Researcher: The target is flagellin, possibly a single domain of it: MSGNEQIVNAYFEPADNIPIELDQNKTQDKIKFGVEARICAVSVSHGNNDYVIVSLKKPEDTRPFWKAKFESGLNGQIFIQPIPKNGLTELEVSIEPKEGTQIADSVIVNISYI

The starting antibody Fv, with its heavy chain (HC) and light chain (LC) each numbered sequentially, is: VH: EVQLQESGAELMKPGASVKISCKATGYLSNYLNLEWIKQRPGHSLEWIGEIWLVVEDAYYNEKVKGKVTFTADASSNTAYMQLSSLTSEDSAVYYCAREYPDTYYWGQGTTLTVSS VL: DIELTQSPATLSVTPGDSVSLSCRASQSVGNDLHWYQQKSHESPRLLIKYADQLESGIPSRFSGSGSGTDFTLSINSVETEDFGVYFCQQDSSGLLTFGGGTKLDIK

This is the structural model for those sequences.
Amino acid sequence: MSGNEQIVNAYFEPADNIPIELDQNKTQDKIKFGVEARICAVSVSHGNNDYVIVSLKKPEDTRPFWKAKFESGLNGQIFIQPIPKNGLTELEVSIEPKEGTQIADSVIVNISYI
Amino acid sequence: EVQLQESGAELMKPGASVKISCKATGYLSNYLNLEWIKQRPGHSLEWIGEIWLVVEDAYYNEKVKGKVTFTADASSNTAYMQLSSLTSEDSAVYYCAREYPDTYYWGQGTTLTVSS
Amino acid sequence: DIELTQSPATLSVTPGDSVSLSCRASQSVGNDLHWYQQKSHESPRLLIKYADQLESGIPSRFSGSGSGTDFTLSINSVETEDFGVYFCQQDSSGLLTFGGGTKLDIK
């Protein structure tokens, strides 16, 4: 096991965590941070039969700065370098189903930020 | 580190279609995206768009709508750019690139020549 | 789109001179501005990221400064290997745009 990434220094401590509940009737939501923030982790919990796609975007941008698929269950991503590099004051979180499928169950997205 | 290897140079006739590939190797993640950039001789660089390989979602510069299609093979970490209805204005070097985590990796470029 | 205007278009210098290249954005890009060097028949080479962060492996004679709309690439004591075209690039709005370039000619 490589120890050259110091475990004690591998991750940033978040300032707060914000859960967002999304579903087929509400496929996106916005978070207004009280300060300029950067995202250091995302966790996603859902019980849909197929994966869902989660996108993170600045509301003013034309495309997301991060996009990934999440299998059913509880899964997460930690960002060793918090994103976006320039920070943001508002975050748009969106979900999409796998092509040809529907989001039949709610998706909980927890955003950790500093 | 990431390495990007593009397919070889192409000589094409007007009206044809061509597919250029970019294979990523090295330190990769499950949210790999690749960007495509065009440079005509003597001109600056022009962003064409990007593809997120695992989800196969593409975002295009509005200027290239109808000209360019991105596809990907996530299992081989390879992105493809197809250009259709080629004209002489499509003659350029095409780069793939990736920013991760806060630095840029560039392919070596694919030279496309469209000659009547 | 955010336009990046580089000046001068061409700059001729003698090795040993110090130079500054300008990049001006049509609207604020914060510090999301990067500098590249491109030599003939080569892919671009990243020099400076996020306005002022020197990329690993780039000589310390290169430096960057600025924020918002006005940015400068400085080369202290130009060497013959520095000739080429220098581009600025931004992606603060989710669209990548590049400046028109400054050609650095060694006299």

Modeller: Every structure and every effect on binding here comes from computation, not from measurement.

Researcher: HC V54, in CDR-H2, rests against target K69. Is V54F bad news for binding?

Modeller: No, good news: predicted binding rises, and this becomes the best design so far. The phenylalanine only grazes K69, so the contacts don't explain the gain.

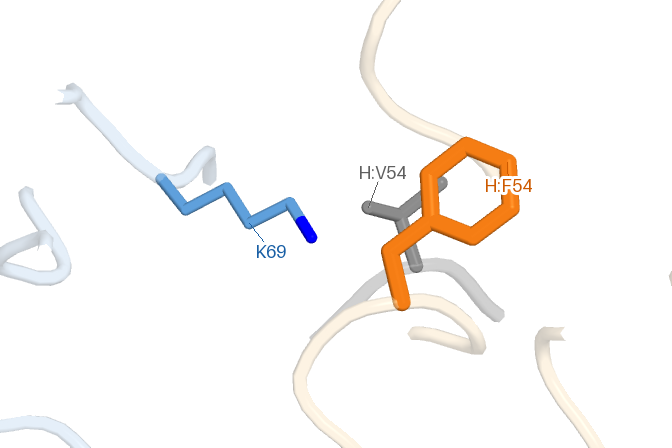
HC V54F beside target K69, with the old side chain gray, the new one orange and target residues blue. In every panel, a dashed line is a polar contact in that particular model; the description keeps to bonds found in a majority of the models.

Researcher: HC F54 grazes K69, and LC N31 in CDR-L1 hydrogen-bonds to target N86. Is the binder improved by HC F54V with LC N31D?

Modeller: It appears not; predicted binding worsens sharply, so both are dropped. Valine returns to K69, while the aspartate hardly reaches N86. Undoing the earlier gain probably contributes, and losing the hydrogen bond may add to the cost.

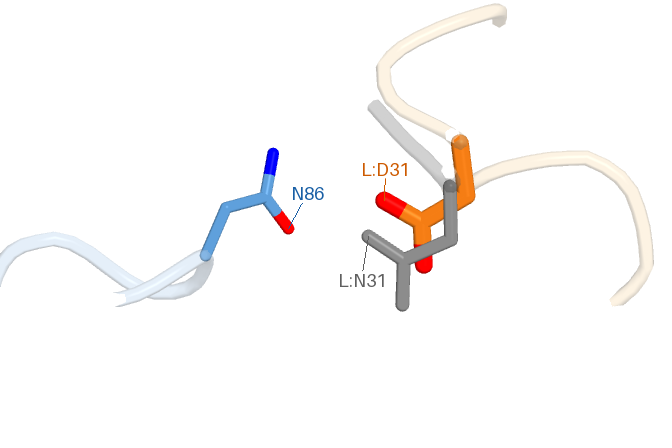
LC N31D near target N86.

Researcher: HC Y100, in CDR-H3, has no stable contact with the target. Could Y100L weaken the interaction?

Modeller: Unlikely; it should stay similar. Leucine makes no lasting contact either, though HC D102 gains a hydrogen bond to target Q81. The ring seems to contribute little in this design, and the change isn't kept.

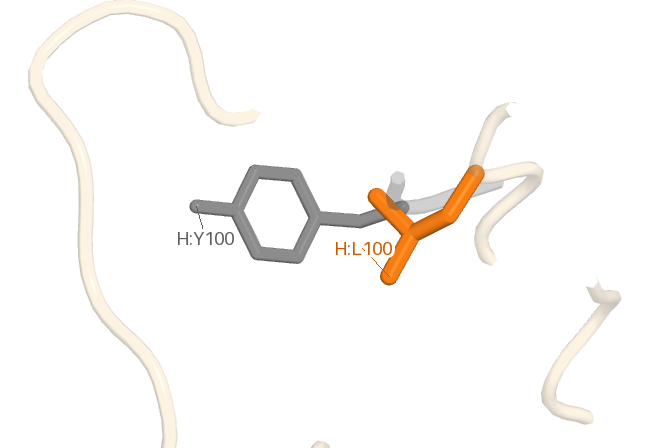
HC Y100L, with no target residue close enough to draw.

Researcher: HC Y59 in CDR-H2 lies against target R63 and P64 and hydrogen-bonds to K67. LC N31 still bonds to N86. Is HC Y59T with LC N31Y bad news?

Modeller: Yes, predicted binding suffers badly, and neither stays. Both new residues lose steady contact with the target. Threonine is probably too short to replace a ring that both packs and offers a distant hydroxyl, but the cost can't be divided between the changes.

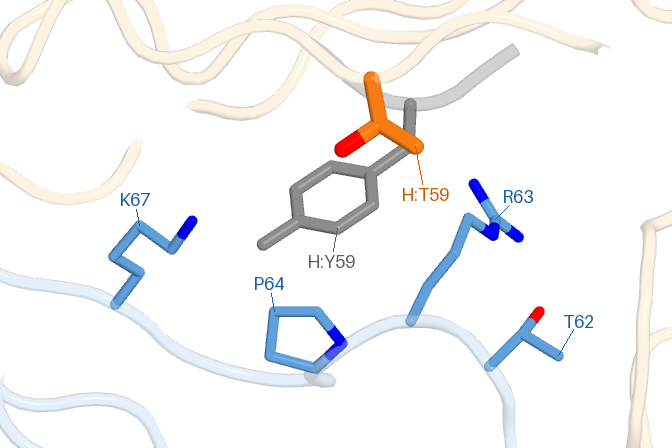
HC Y59T with target T62, R63, P64 and K67.

Researcher: HC S29 in CDR-H1 has no steady contact, and HC F54 only brushes K69. Is the binder improved by S29Q with F54Y?

Modeller: It appears so; binding is predicted to strengthen, and the pair joins the best design so far. HC Q29 hydrogen-bonds to the backbone of target I78 and leans on I80, while Y54 still just brushes K69. Glutamine's longer reach is a plausible cause, though the tyrosine may share the credit.

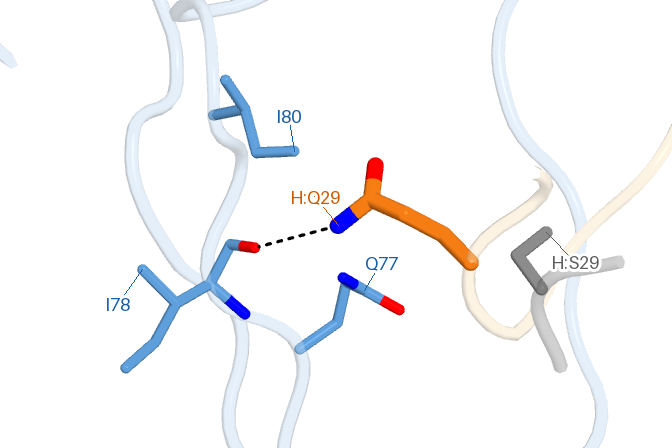
HC S29Q with target Q77, I78 and I80.

Researcher: Given that slight contact with K69, could HC Y54V weaken the interaction?

Modeller: Yes, it likely weakens it, so tyrosine stays. Valine packs against K69, and LC D32 settles against target N86, yet the prediction is poorer. Aromatic residues again come out ahead at HC 54, perhaps by supporting the loop's shape; the contacts don't show why.

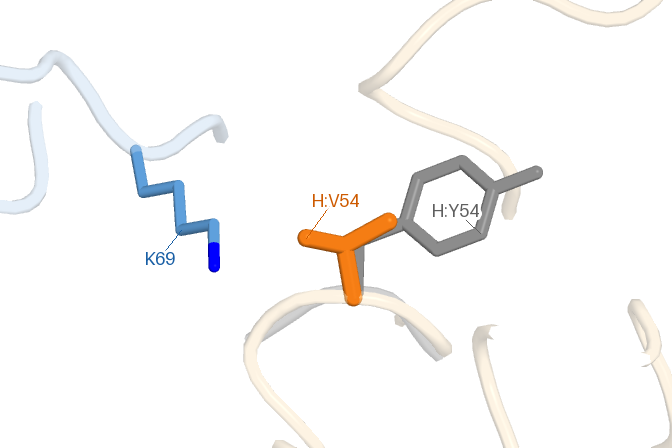
HC Y54V next to target K69.

Researcher: HC N30 in CDR-H1 skims target Q77, and LC S93 in CDR-L3 hydrogen-bonds through its backbone to target T62. Is HC N30Q with LC S93R bad news?

Modeller: No, the prediction is neutral news, and neither is kept. HC Q30 only skims G76 and Q77. LC R93 keeps a backbone bond to T62 but forms no salt bridge with the acidic residues nearby. Target K85 trades its salt bridge with HC D102 for one with HC E99, which may even out.

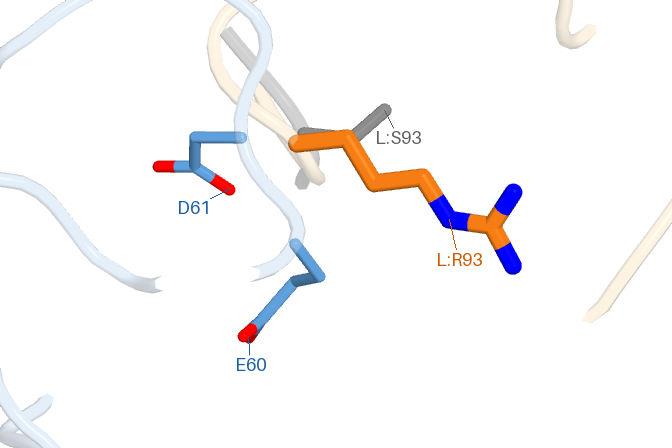
LC S93R near target E60 and D61.

Researcher: HC Y31 in CDR-H1 lies against target W66, Q77 and F79, and LC S93 has its backbone bonds to T62. Is the binder improved by HC Y31D with LC S93L?

Modeller: It appears so; predicted binding improves, and both enter the best design so far. HC D31 packs against W66 and hydrogen-bonds to it, plausibly through the indole NH. LC L93 keeps the T62 bonds and adds packing on target E60, while HC N30 gains a hydrogen bond to the K69 backbone. A smaller polar residue may let CDR-H1 sit better, but either change could be responsible.

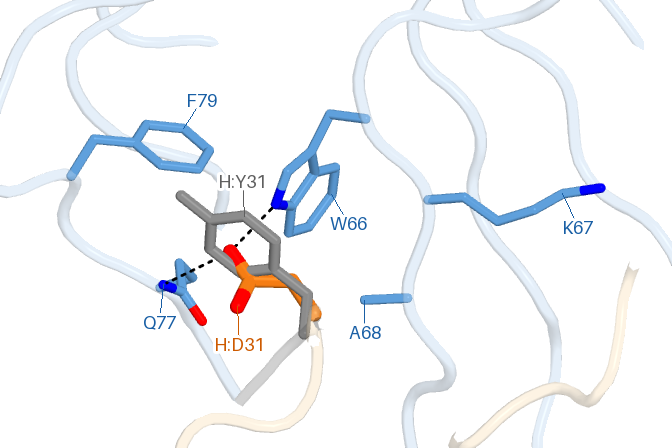
HC Y31D with target W66, K67, A68, Q77 and F79.

Researcher: HC E35 has no steady contact in this design, while LC L93 touches E60 and bonds to T62. Could HC E35Q with LC L93G weaken the interaction?

Modeller: Unlikely; it should stay similar, and the pair isn't adopted. HC Q35 stays unengaged, LC G93 only grazes target D61 and T62, and HC P101 slips off I80. Since serine, arginine, leucine and glycine all appear in competitive designs, LC 93 seems tolerant.

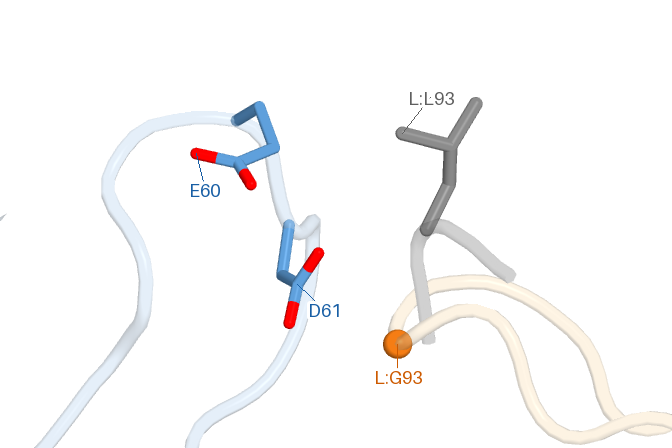
LC L93G near target E60 and D61.

Researcher: HC W52 in CDR-H2 lies along target F65, W66 and K67, and HC Y100 now rests on I80. Is W52F with Y100L bad news?

Modeller: Yes, modelled binding suffers, so both are set aside. HC F52 touches the same stretch plus P64, but L100 loses I80, as does P101, and HC N30 loses its bond to K69. New contacts from HC P101 to K85 and D102 to Q81 apparently don't compensate. The smaller ring may fit less well, or Y100 may matter more now that it reaches the target.

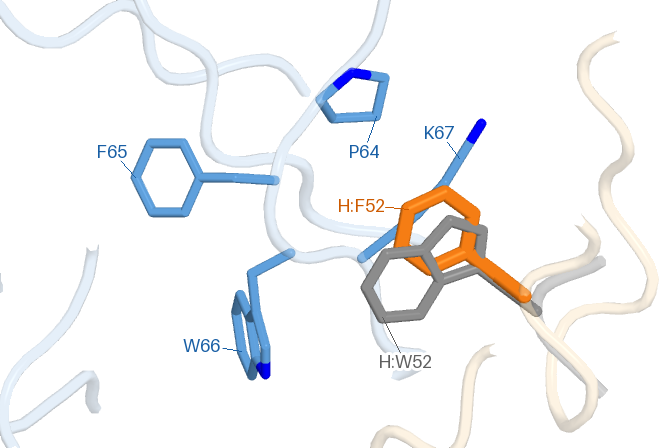
HC W52F along target P64, F65, W66 and K67.

Researcher: HC V55 in CDR-H2 nestles among target I53, K67, A68 and K69. Is the binder improved by V55F?

Modeller: It appears not; predicted binding falls steeply, and valine stays. Phenylalanine touches the same residues, so contacts alone don't explain the loss. A spot against the strands that suits a compact valine may be too tight for a ring.

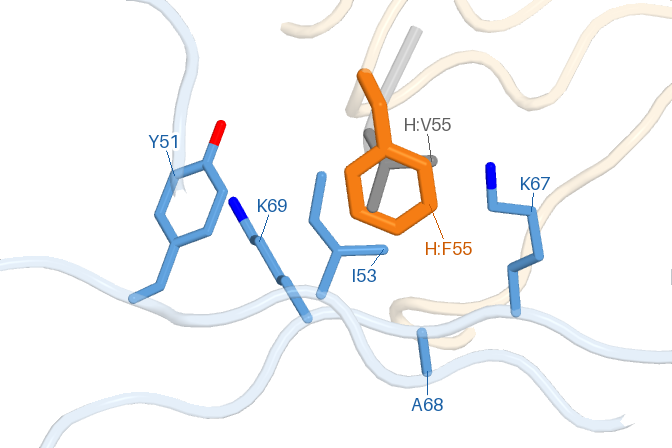
HC V55F among target Y51, I53, K67, A68 and K69.

Researcher: Back to HC W52, which covers target F65 through K67. Could W52S weaken the interaction?

Modeller: Yes, it likely weakens it a great deal, so tryptophan remains. Serine holds no steady contact, HC N30 and V55 lose their hold on K69, and HC P101 leaves I80. Gains elsewhere, including a salt bridge from HC E35 to target R63, don't rescue it. The broad indole probably both covers the strand and positions its neighbours.

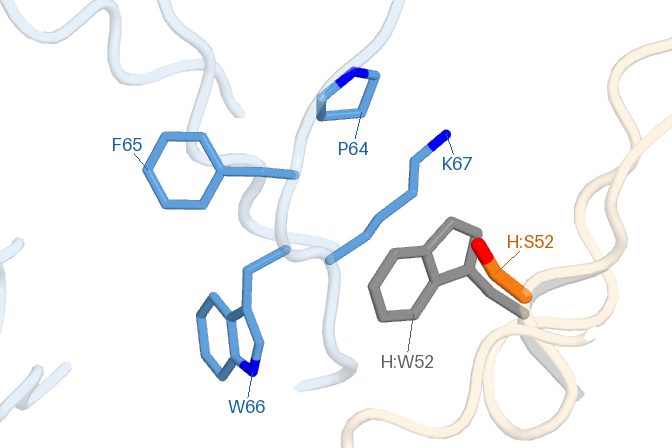
HC W52S with target P64, F65, W66 and K67.

Researcher: HC D57 in CDR-H2 packs against target K67 and forms a salt bridge with it, though it also sits near the like-charged E96. LC D32 in CDR-L1 hydrogen-bonds to N86. Is HC D57P with LC D32G bad news?

Modeller: Yes, computed binding suffers heavily, and both are discarded. Proline still touches K67 but can't pair with its charge, and glycine scarcely reaches N86. Relief from E96 and a new salt bridge from LC D91 to target K85 aren't enough. The lost polar bonds may be to blame, or the altered backbone flexibility that proline and glycine bring.

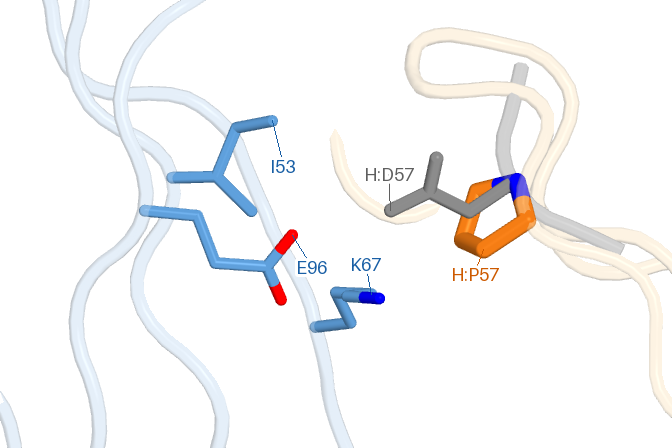
HC D57P with target I53, K67 and E96.

Researcher: LC Y50, in CDR-L2, lies against target K85 and N86. Is the binder improved by Y50T?

Modeller: It appears not; the prediction hardly changes, and tyrosine is retained. Threonine keeps N86 but gives up K85, which instead meets HC E99 and forms a salt bridge with LC D91. LC D32 also packs against N86. Nearby acidic residues seem able to make up for the ring.

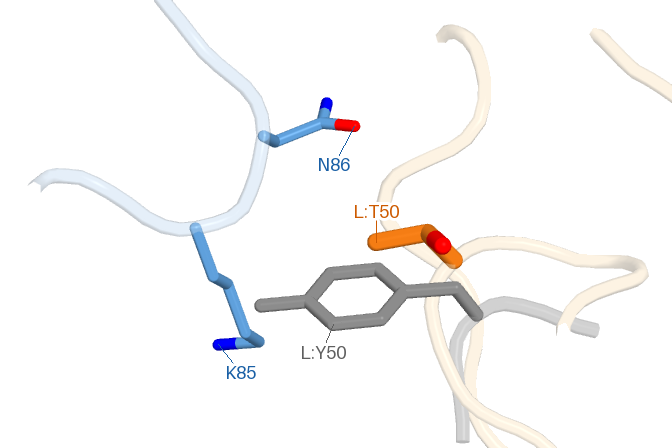
LC Y50T beside target K85 and N86.

Researcher: HC D31 packs against and bonds to target W66, and HC V55 sits among I53, K67, A68 and K69. Could D31Y with V55Y weaken the interaction?

Modeller: Yes, it likely weakens it greatly, and neither is kept. The complex can't be modelled with confidence, so no new contacts can be trusted. Crowding at HC 55 would agree with the phenylalanine variant, though reverting HC 31 may also contribute.

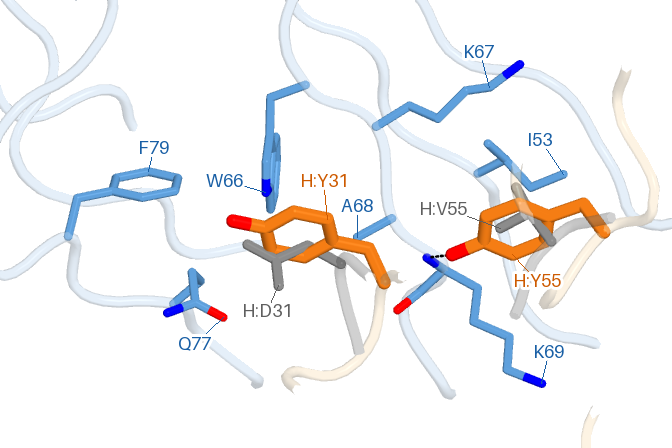
HC V55Y and D31Y with target I53, W66, K67, A68, K69, Q77 and F79.

Researcher: HC Y100 rests on target I80, and LC D32 hydrogen-bonds to N86. Is HC Y100V with LC D32R bad news?

Modeller: Yes, predicted binding suffers, so both are dropped. HC V100 and P101 lose I80, although D102 gains a hydrogen bond to Q81. LC R32 gives up the N86 bond and puts a positive charge near target K58. Lost packing and repulsion are both plausible causes.

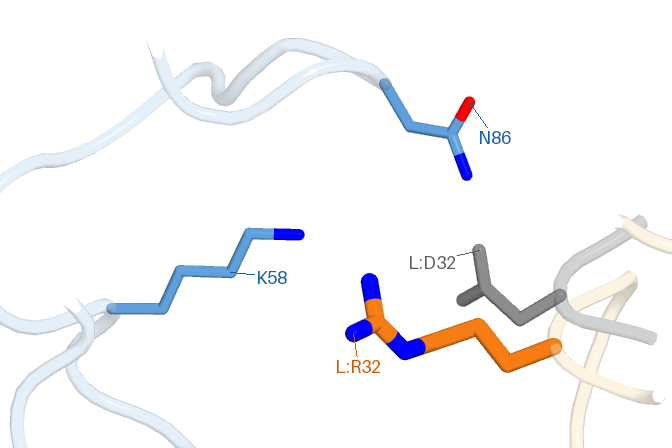
LC D32R near target K58 and N86.

Researcher: Which design comes out best overall?

Modeller: The one carrying HC S29Q, Y31D and V54Y with LC S93L. It is predicted to bind far better than the start, with a confidently modelled interface in which HC Q29 now hydrogen-bonds to target Q77.

Its sequence is: VH: EVQLQESGAELMKPGASVKISCKATGYLQNDLNLEWIKQRPGHSLEWIGEIWLYVEDAYYNEKVKGKVTFTADASSNTAYMQLSSLTSEDSAVYYCAREYPDTYYWGQGTTLTVSS VL: DIELTQSPATLSVTPGDSVSLSCRASQSVGNDLHWYQQKSHESPRLLIKYADQLESGIPSRFSGSGSGTDFTLSINSVETEDFGVYFCQQDSLGLLTFGGGTKLDIK

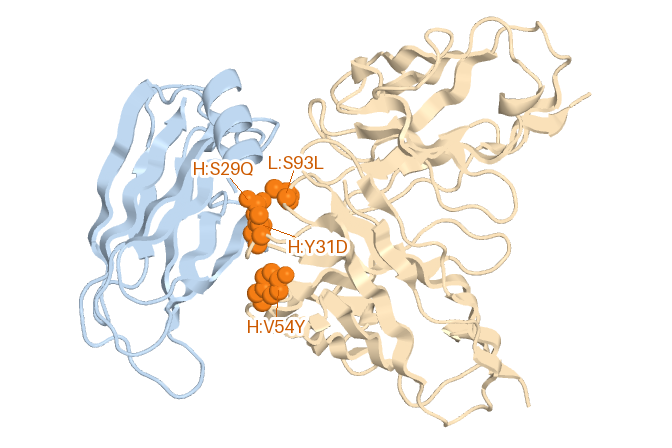
The whole final complex, with the target pale blue, the binder pale orange and side chains that differ from the start as orange spheres.

Researcher: What does this target want from a binder?

Modeller: The predictions favor a CDR-H2 fitted closely to the target's R63 to K69 stretch. The clearest preferences are a broad tryptophan at HC 52, a compact valine at HC 55 and, for less obvious reasons, an aromatic residue at HC 54. HC E50 and D57 supply negative charges for target R63 and K67, with HC W47 and Y59 packing against R63.

Around that core, the favored design has polar HC Q29, N30 and D31 bonding to target Q77, K69 and W66, HC Y100 and P101 on I80, and LC D32 bonding to N86. Support for these, and for HC D57 and Y59, is less direct because it rests on modelled contacts and paired changes. LC 50 and LC 93 look more forgiving.

The predictions argue against a small residue at HC 52 or a ring at HC 55. More tentatively, they discourage shortening HC Y59, removing the charge at HC 57, giving up hydrogen bonds to N86, or placing a positive charge at LC 32 near target K58.